# Mutations at the interface of a nanobody and a Kocuria XRE family regulator

## The starting design

The starting design was a nanobody (VHH) directed at an XRE family transcriptional regulator from Kocuria.

Target sequence, possibly a single domain: MQYLRSVLPHGTISVMTTHKQLALSIRSRMALRDMTQAGLADAIGMGRSALSARMGGSREFTFSELQAIAAALGVSLRDLLPATEEEQR

Starting nanobody: QVQLVESGGGLVQAGGSLRLSCAASGYTSSLEFVGWFRQAPGKEREGVAAMHVGTGFPLYADSVKGRFTISRDKGKNTVYLQMDSLKPEDTATYYCAAIDEDDPDGSFGHWGQGTQVTVSS

Structure prediction before any mutation:
């Protein structure tokens, strides 16, 4: 799952600093909407096991999948993604 | 099973404040989320605030951001909703709800009976 990422020396500037933080963001926004994982899977056109694998970390989300998730949850992609270290300053 | 009981509702003037409490009892082993939902007559129930129990990370509906605060008393199995700058549009029955950590669907499976909040203009 790590083979597709490019990491700069300072430079987990990627908007995806850790998988657990991203999964927590998605899970928390699902909770606010009382949306099940099956419901999210249906909304984004993904199989339930495929979504489960991504939420659990055995597969990575693609960018287009994250865009679909953000839309299904009614938020911007920026709001969905964890804050970067630069943004915390 | 887990039982949730809300309290603290009432009648308040616009601009006022209320603090709702949700006491959890019974088999309160591991909760993943706690949350507040509300339902006004003739409207669908909507999420107001949710908190991930393990991290304390809160989220809010846009309509209440900056005015409402969800919090938890670690030692008392109690969840609070502090509601400030209340508006007539906040009038609803407010429900406390929880998701068990091991719920296979990640659903709110525990719900309180609700407490009425009425905000007069």
């Amino acid at each position: 799952m790590q083979y597709l990422r490019s990491v700069l020396p300072h430079g987990t500037i990627s908007v995806m600093t850790t998988h657990k933080q991203l999964a927590l963001s998605i899970r928390s926004r699902m909770a606010l909407r009382d949306m099940t994982q099956a419901g999210l899977a249906d909304a984004i056109g993904m199989g339930r096991s495929a979504l489960s694998a991504r939420m659990g970390g055995s597969r990575e989300f693609t960018f287009s999948e994250l865009q679909a998730i953000a839309a299904a949850l009614g938020v911007s992609l920026r709001d969905l993604l964890p804050a970067t270290e630069e943004e915390q300053r | 099973q887990v039982q949730l009981v809300e309290s603290g509702g009432g009648l308040v003037q616009a601009g006022g404040s209320l603090r709702l409490s949700c006491a959890a009892s019974g088999y309160t082993s591991s909760l993943e989320f706690v949350g507040w939902f509300r339902q006004a007559p003739g409207k669908e129930r909507e999420g107001v605030a949710a908190m991930h129990v393990g991290t304390g990370f809160p989220l809010y509906a846009d309509s209440v951001k900056g005015r409402f605060t969800i919090s938890r008393d670690k030692g008392k199995n109690t969840v609070y909703l502090q509601m400030d700058s209340l508006k007539p549009e906040d009038t609803a029955t407010y429900y406390c709800a929880a998701i068990d950590e091991d719920d296979p669907d990640g659903s709110f499976g525990h719900w309180g009976q609700g407490t009425q909040v009425t905000v007069s203009s």

All structures and binding outcomes described here were predicted by computation, and none was measured. Numbering is sequential along each chain and follows no antibody scheme.

The nanobody lay across a target helix and the loop after it. In CDR1, F33 packed against target R27, S28 and A31, while E32 formed a salt bridge with R27. CDR2 followed the same helix, with A50 on target L32, H52 on L24, F57 on S28, and L59 on S28 and R29. Framework F37 met target D34. In CDR3, D105 rested on target T36, the G106 backbone hydrogen-bonded to R27, and F108 covered A31 and D34.

Each variant was built on and compared with the template, meaning the best design up to that point.

## The helical face and its edges

In predicted binding, the F33M+G106M variant was severely impaired. No reliable pose emerged. The pair removed the CDR1 ring from target R27, S28 and A31 and added bulk at a CDR3 glycine, so neither mutation could be blamed individually.

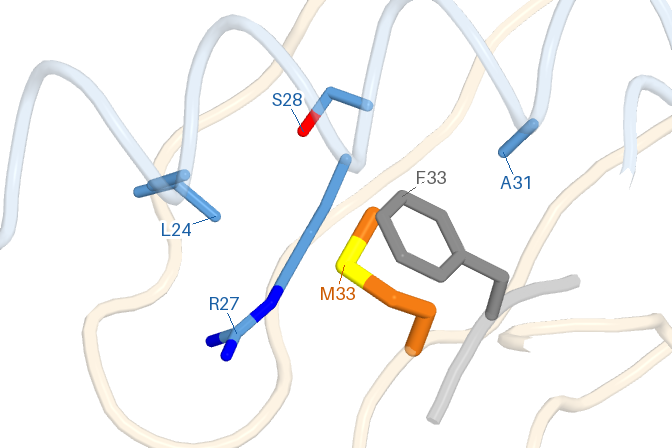
F33M beside target L24, R27, S28 and A31, with the old side chain gray, the new one orange and target residues blue. Throughout, dashed lines are the polar contacts of just the one model drawn; the text goes by what most predictions agree on, which may be fewer bonds.

When introduced into CDR3, S107N impaired modelled binding. Both serine and asparagine only grazed target T36, but nanobody A50 lost its packing on target L32. The larger side chain may have disturbed the seating of the binder.

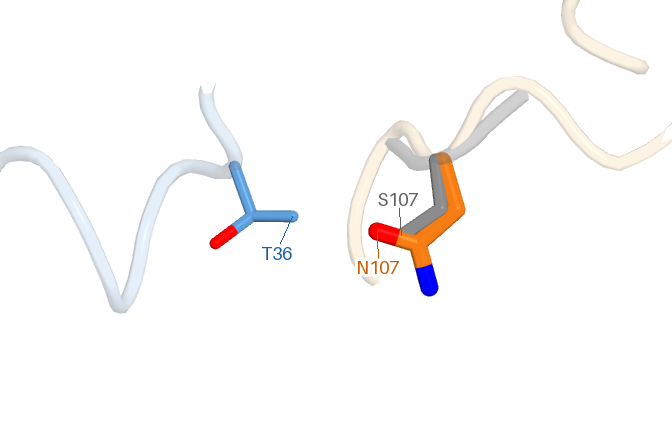
S107N beside target T36.

The F33L+L59N variant's predicted affinity decreased sharply. It could not be placed confidently on the target. One mutation replaced the ring on the helix and the other made the contact with target S28 and R29 polar, and their effects were not separable here.

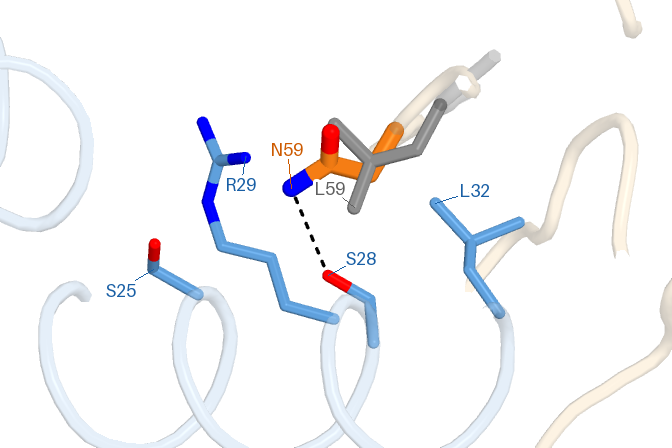
L59N beside target S25, S28, R29 and L32.

## CDR3 against the helix and loop

Versus the template, F108W was predicted to bind better, and it was carried forward. Tryptophan kept the packing on target A31 and D34 and added a hydrogen bond to the A31 backbone. Carbonyls near the end of a helix often lack partners, and an indole NH can supply one where phenylalanine cannot.

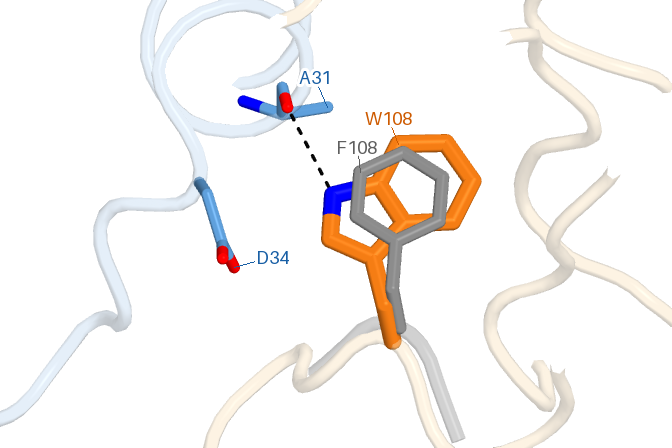
F108W beside target A31 and D34.

G106W improved computed affinity and joined the template. The glycine's backbone hydrogen bond to target R27 gave way to broad packing on R27, M30, Q37 and M55. Target R48 also gained a hydrogen bond from the nanobody P104 backbone and a salt bridge with D105. The indole probably filled a partly hydrophobic site that glycine had left empty.

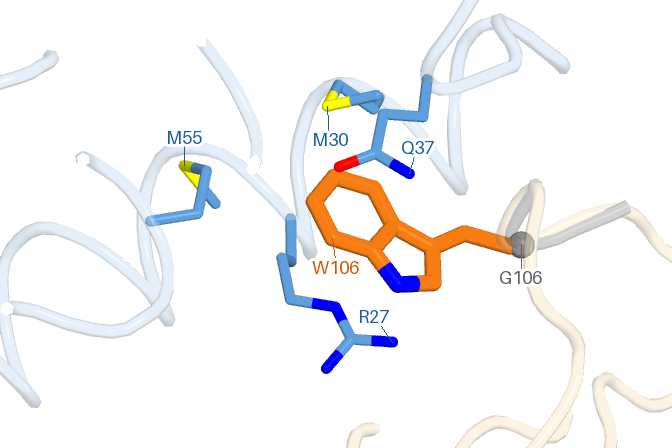
G106W beside target R27, M30, Q37 and M55.

## The centre and flanks of the interface

The predicted effect of F33L alone was strongly detrimental. Leucine kept target S28 but lost R27 and A31, and the pose shifted. Nanobody F37, P104 and D105 lost interactions with target D34, R48 and T36, respectively. Such distant losses suggested that the flat ring positioned the whole binder.

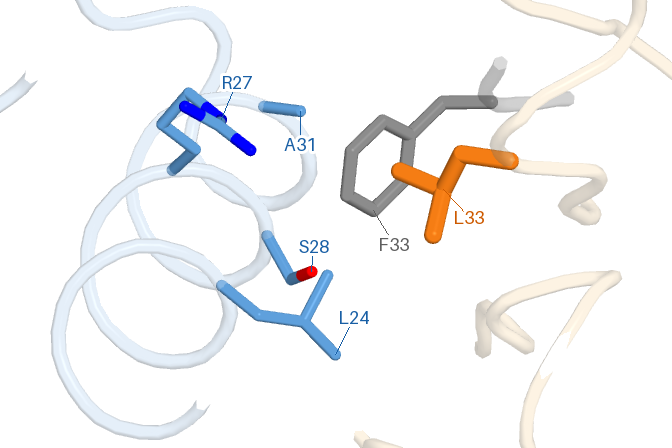
F33L beside target L24, R27, S28 and A31.

Binding-wise, the D105E variant was modelled as essentially unchanged, and aspartate stayed. Glutamate kept the salt bridge to target R48, the packing on T36, the main-chain bond with Q37 and the bond to the A38 backbone. It gave up packing on R48 and the other hydrogen bonds to T36 and Q37, apparently at little cost.

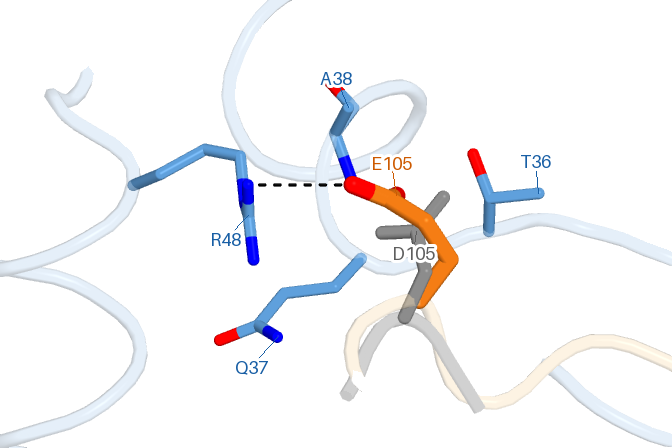
D105E beside target T36, Q37, A38 and R48.

Introduced into CDR2, A50S had no appreciable effect on predicted binding and was not kept. In this template, alanine only brushed target A31 and L32, and serine similarly brushed S28 and L32. Nanobody F57 regained packing on target S28 without evident benefit.

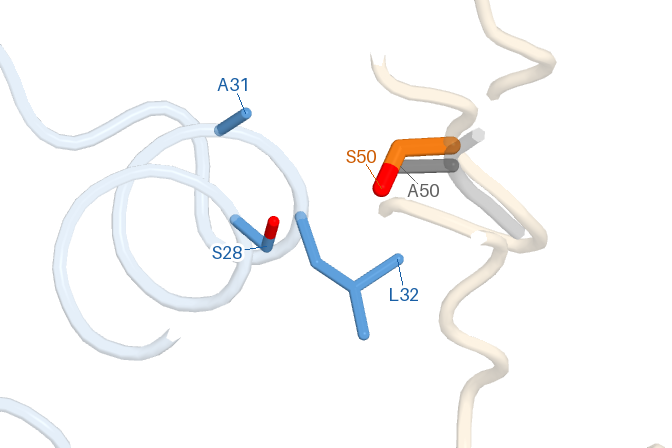
A50S beside target S28, A31 and L32.

The E32Q+F33N variant's computed affinity fell steeply. The prediction did not settle on a pose. Both the charge paired with target R27 and the adjacent ring were gone. The ring's loss could have sufficed, given F33L, so the value of the charge remained unknown.

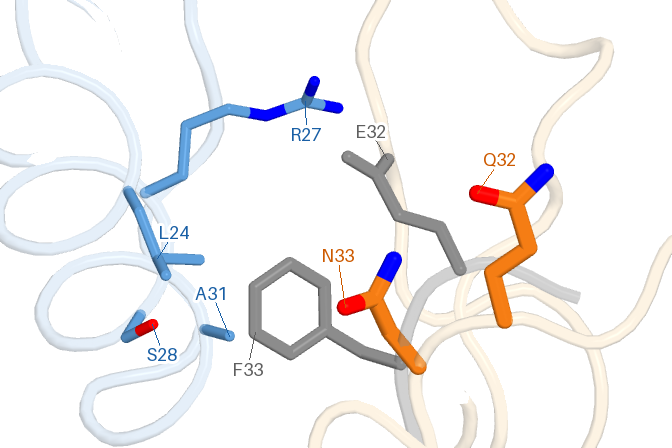
E32Q+F33N laid onto the earlier design's pose, beside target L24, R27, S28 and A31.

## CDR3 from target A31 to R48

Compared with the template, D105N+W108Y was expected to bind better, and both mutations were adopted. N105 exchanged the salt bridge with target R48 for a hydrogen bond. It kept its packing on T36 and its bonds to the Q37 and A38 backbone, but not the T36 hydrogen bond or the R48 packing. Y108 preserved the bond to the target A31 backbone, presumably through its hydroxyl, and still covered A31 and D34. Nanobody A50 now packed on target A31, and W106 reached L51. The fit may have become closer, but neither mutation could be credited alone.

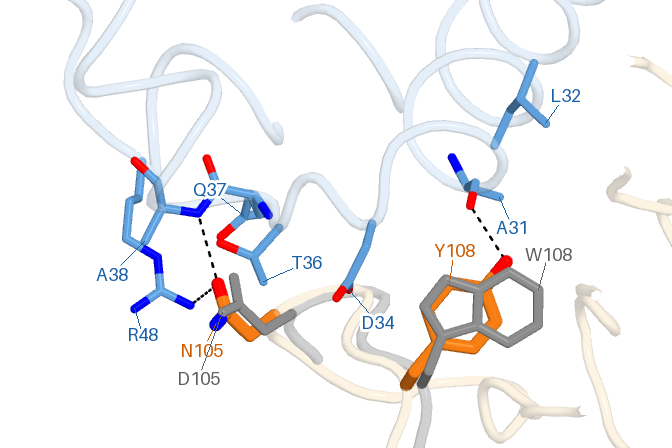
D105N+W108Y beside target A31, L32, D34, T36, Q37, A38 and R48.

N105H left predicted affinity about as it was, and asparagine was retained. Histidine kept only the main-chain bond with target Q37, and nanobody P104 lost its bond to R48. The contacts did not explain this tolerance, which implied that the side-chain bonds at position 105 were dispensable.

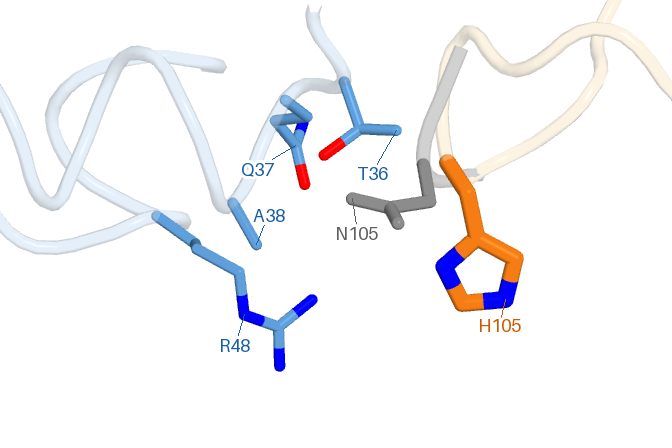
N105H beside target T36, Q37, A38 and R48.

The effect of Y108L on modelled binding was detrimental. Leucine still touched target D34 but neither packed on A31 nor bonded to its backbone. Nanobody I99 gained contact with A31, while F37, A50 and W106 lost packing on target D34, A31 and L51, respectively. Together with F108W, this pointed to a preference for a ring bearing a hydrogen-bond donor.

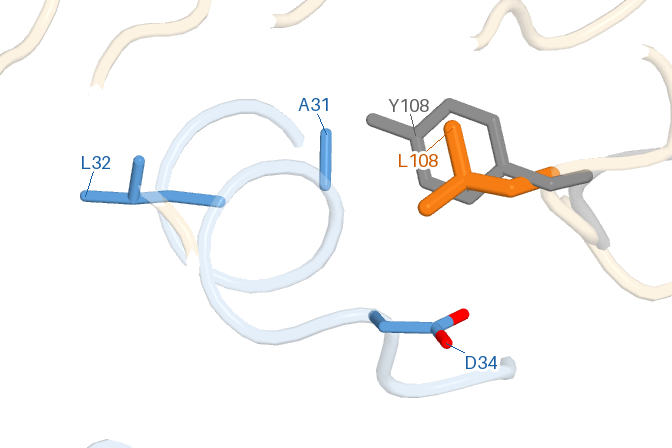
Y108L beside target A31, L32 and D34.

In computed binding, the P104N variant was level with the template, which kept its proline. Both residues bonded to target R48 through the backbone, which probably made the side chain unimportant.

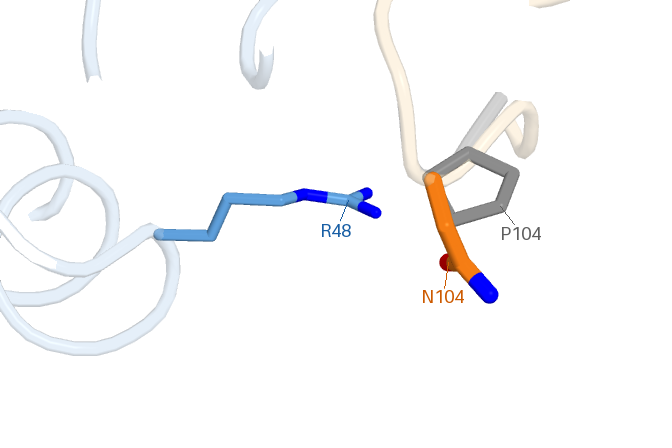
P104N beside target R48.

## CDR1, CDR2 and the rim

Placed in CDR2, L59Y made no real difference to predicted binding and was not adopted. Tyrosine packed on target S28 and R29 as leucine had, and nanobody I99 gained contact with target A31. Either bulky side chain seemed adequate for this patch.

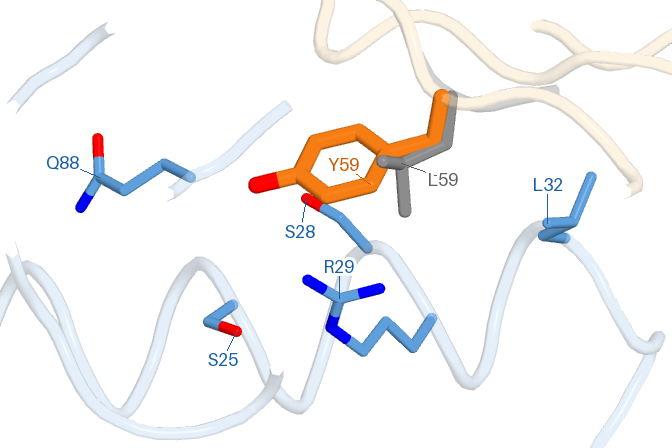
L59Y beside target S25, S28, R29, L32 and Q88.

The F33N variant's expected affinity decreased greatly. No dependable pose was found, even with E32 intact. A small polar amide presumably could not replace the ring across target R27, S28 and A31, and this mutation alone could account for the E32Q+F33N result.

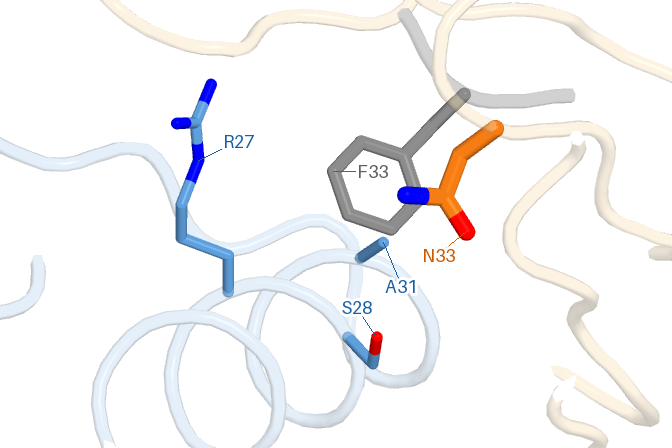
F33N beside target R27, S28 and A31.

Against the template, E32W+S107L was predicted to bind far worse. W32 packed on target R27 in place of the salt bridge, and L107 pressed on T36, which serine had only skimmed. Nanobody P104 lost its bond to target R48, and N105 lost its T36 packing and one mode of bonding to the Q37 backbone. Crowding of CDR3 would fit the S107N result, but the lost charge may also have contributed.

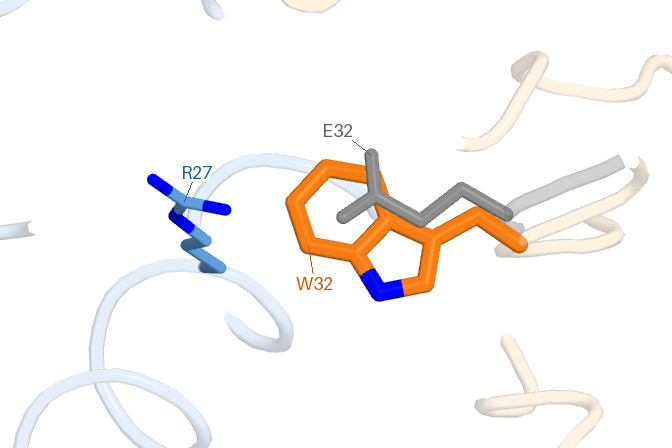
E32W beside target R27.

T55R+S107G left modelled affinity roughly as it was, and neither mutation was kept. In CDR2, R55 packed on target L24, which threonine had scarcely reached. G107, like serine, made only marginal contact with target T36. Both changes seemed tolerated, although opposing effects could have cancelled.

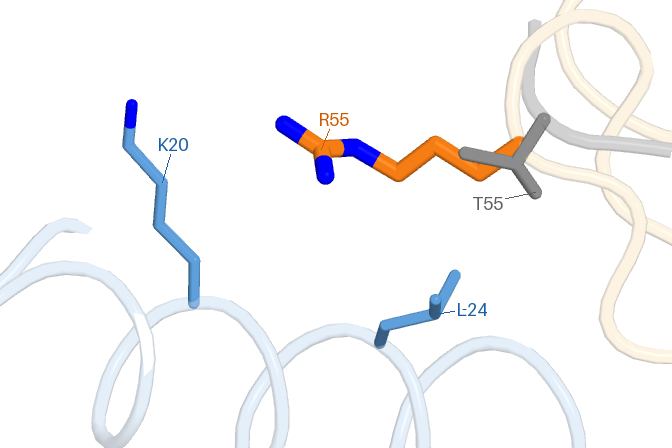
T55R beside target K20 and L24.

The predicted effect of F57Y was neutral, so phenylalanine stayed. In this template F57 only skirted target S28, whereas tyrosine packed on L24 and S28. Added contact at this edge evidently counted for little.

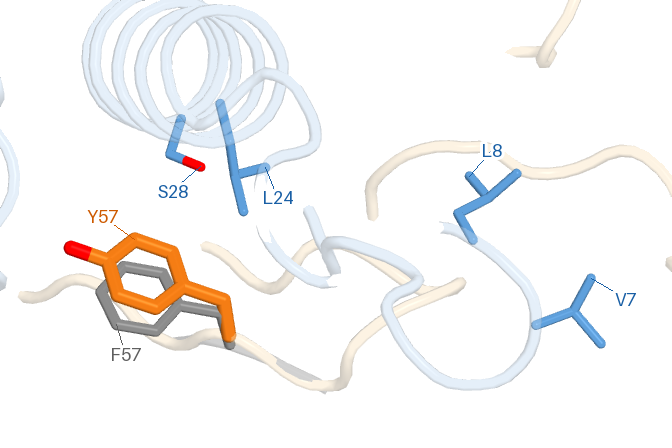
F57Y beside target V7, L8, L24 and S28.

For binding, the F57S variant was also computed to be about unchanged, and it was not adopted. Serine made no persistent contact with the target. Since gaining and losing contact gave the same outcome, position 57 appeared peripheral.

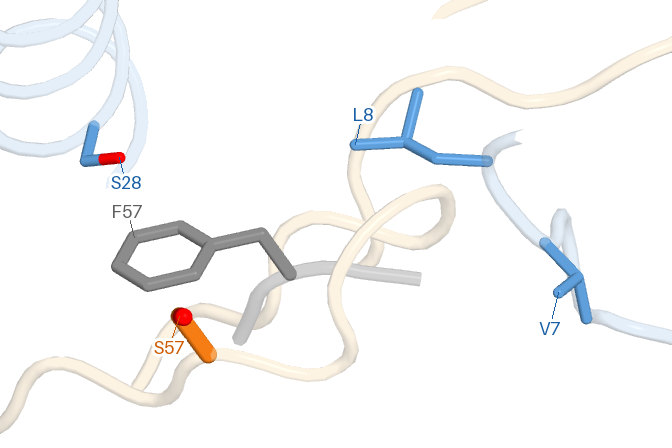
F57S beside target V7, L8 and S28.

## The final design

The best design overall differed from the start by D105N+G106W+F108Y, all in CDR3. It was predicted to bind far better than the starting nanobody, with a confidently modelled interface.

Final nanobody: QVQLVESGGGLVQAGGSLRLSCAASGYTSSLEFVGWFRQAPGKEREGVAAMHVGTGFPLYADSVKGRFTISRDKGKNTVYLQMDSLKPEDTATYYCAAIDEDDPNWSYGHWGQGTQVTVSS

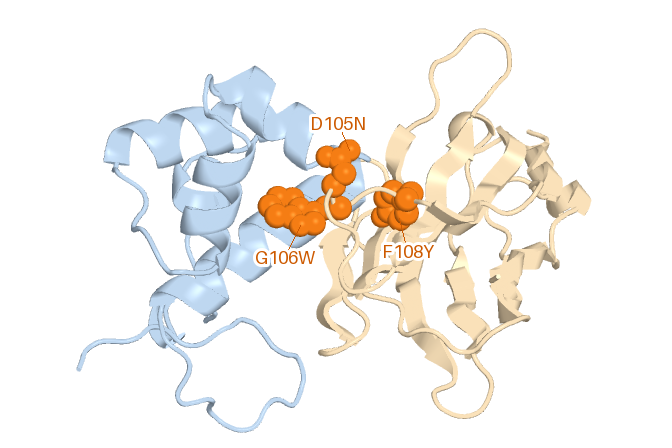
The whole final complex, with the target pale blue, the binder pale orange and side chains that differ from the start as orange spheres.

## What this target wants from a binder

The predictions favored three aromatic side chains on the binder. These were phenylalanine at 33 across target R27, S28 and A31, tryptophan at 106 against target R27, M30, Q37, L51 and M55, and tyrosine or tryptophan at 108, covering target A31 and D34 and donating a hydrogen bond to the A31 backbone.

Around them, the models favored a small residue at binder position 107. Position 105 needed no negative charge, and every residue tried there in the W106 background kept the main-chain bond with target Q37. Binder E32 paired with target R27 and is prudent to retain, although it was never mutated alone. Positions 50, 57, 104 and probably 55 tolerated the changes tried, and 59 accepted leucine or tyrosine.

The predictions argued against replacing the ring at 33 or 108 with a nonaromatic side chain and against enlarging 107. They gave no reward for extra CDR2 contact at the rim.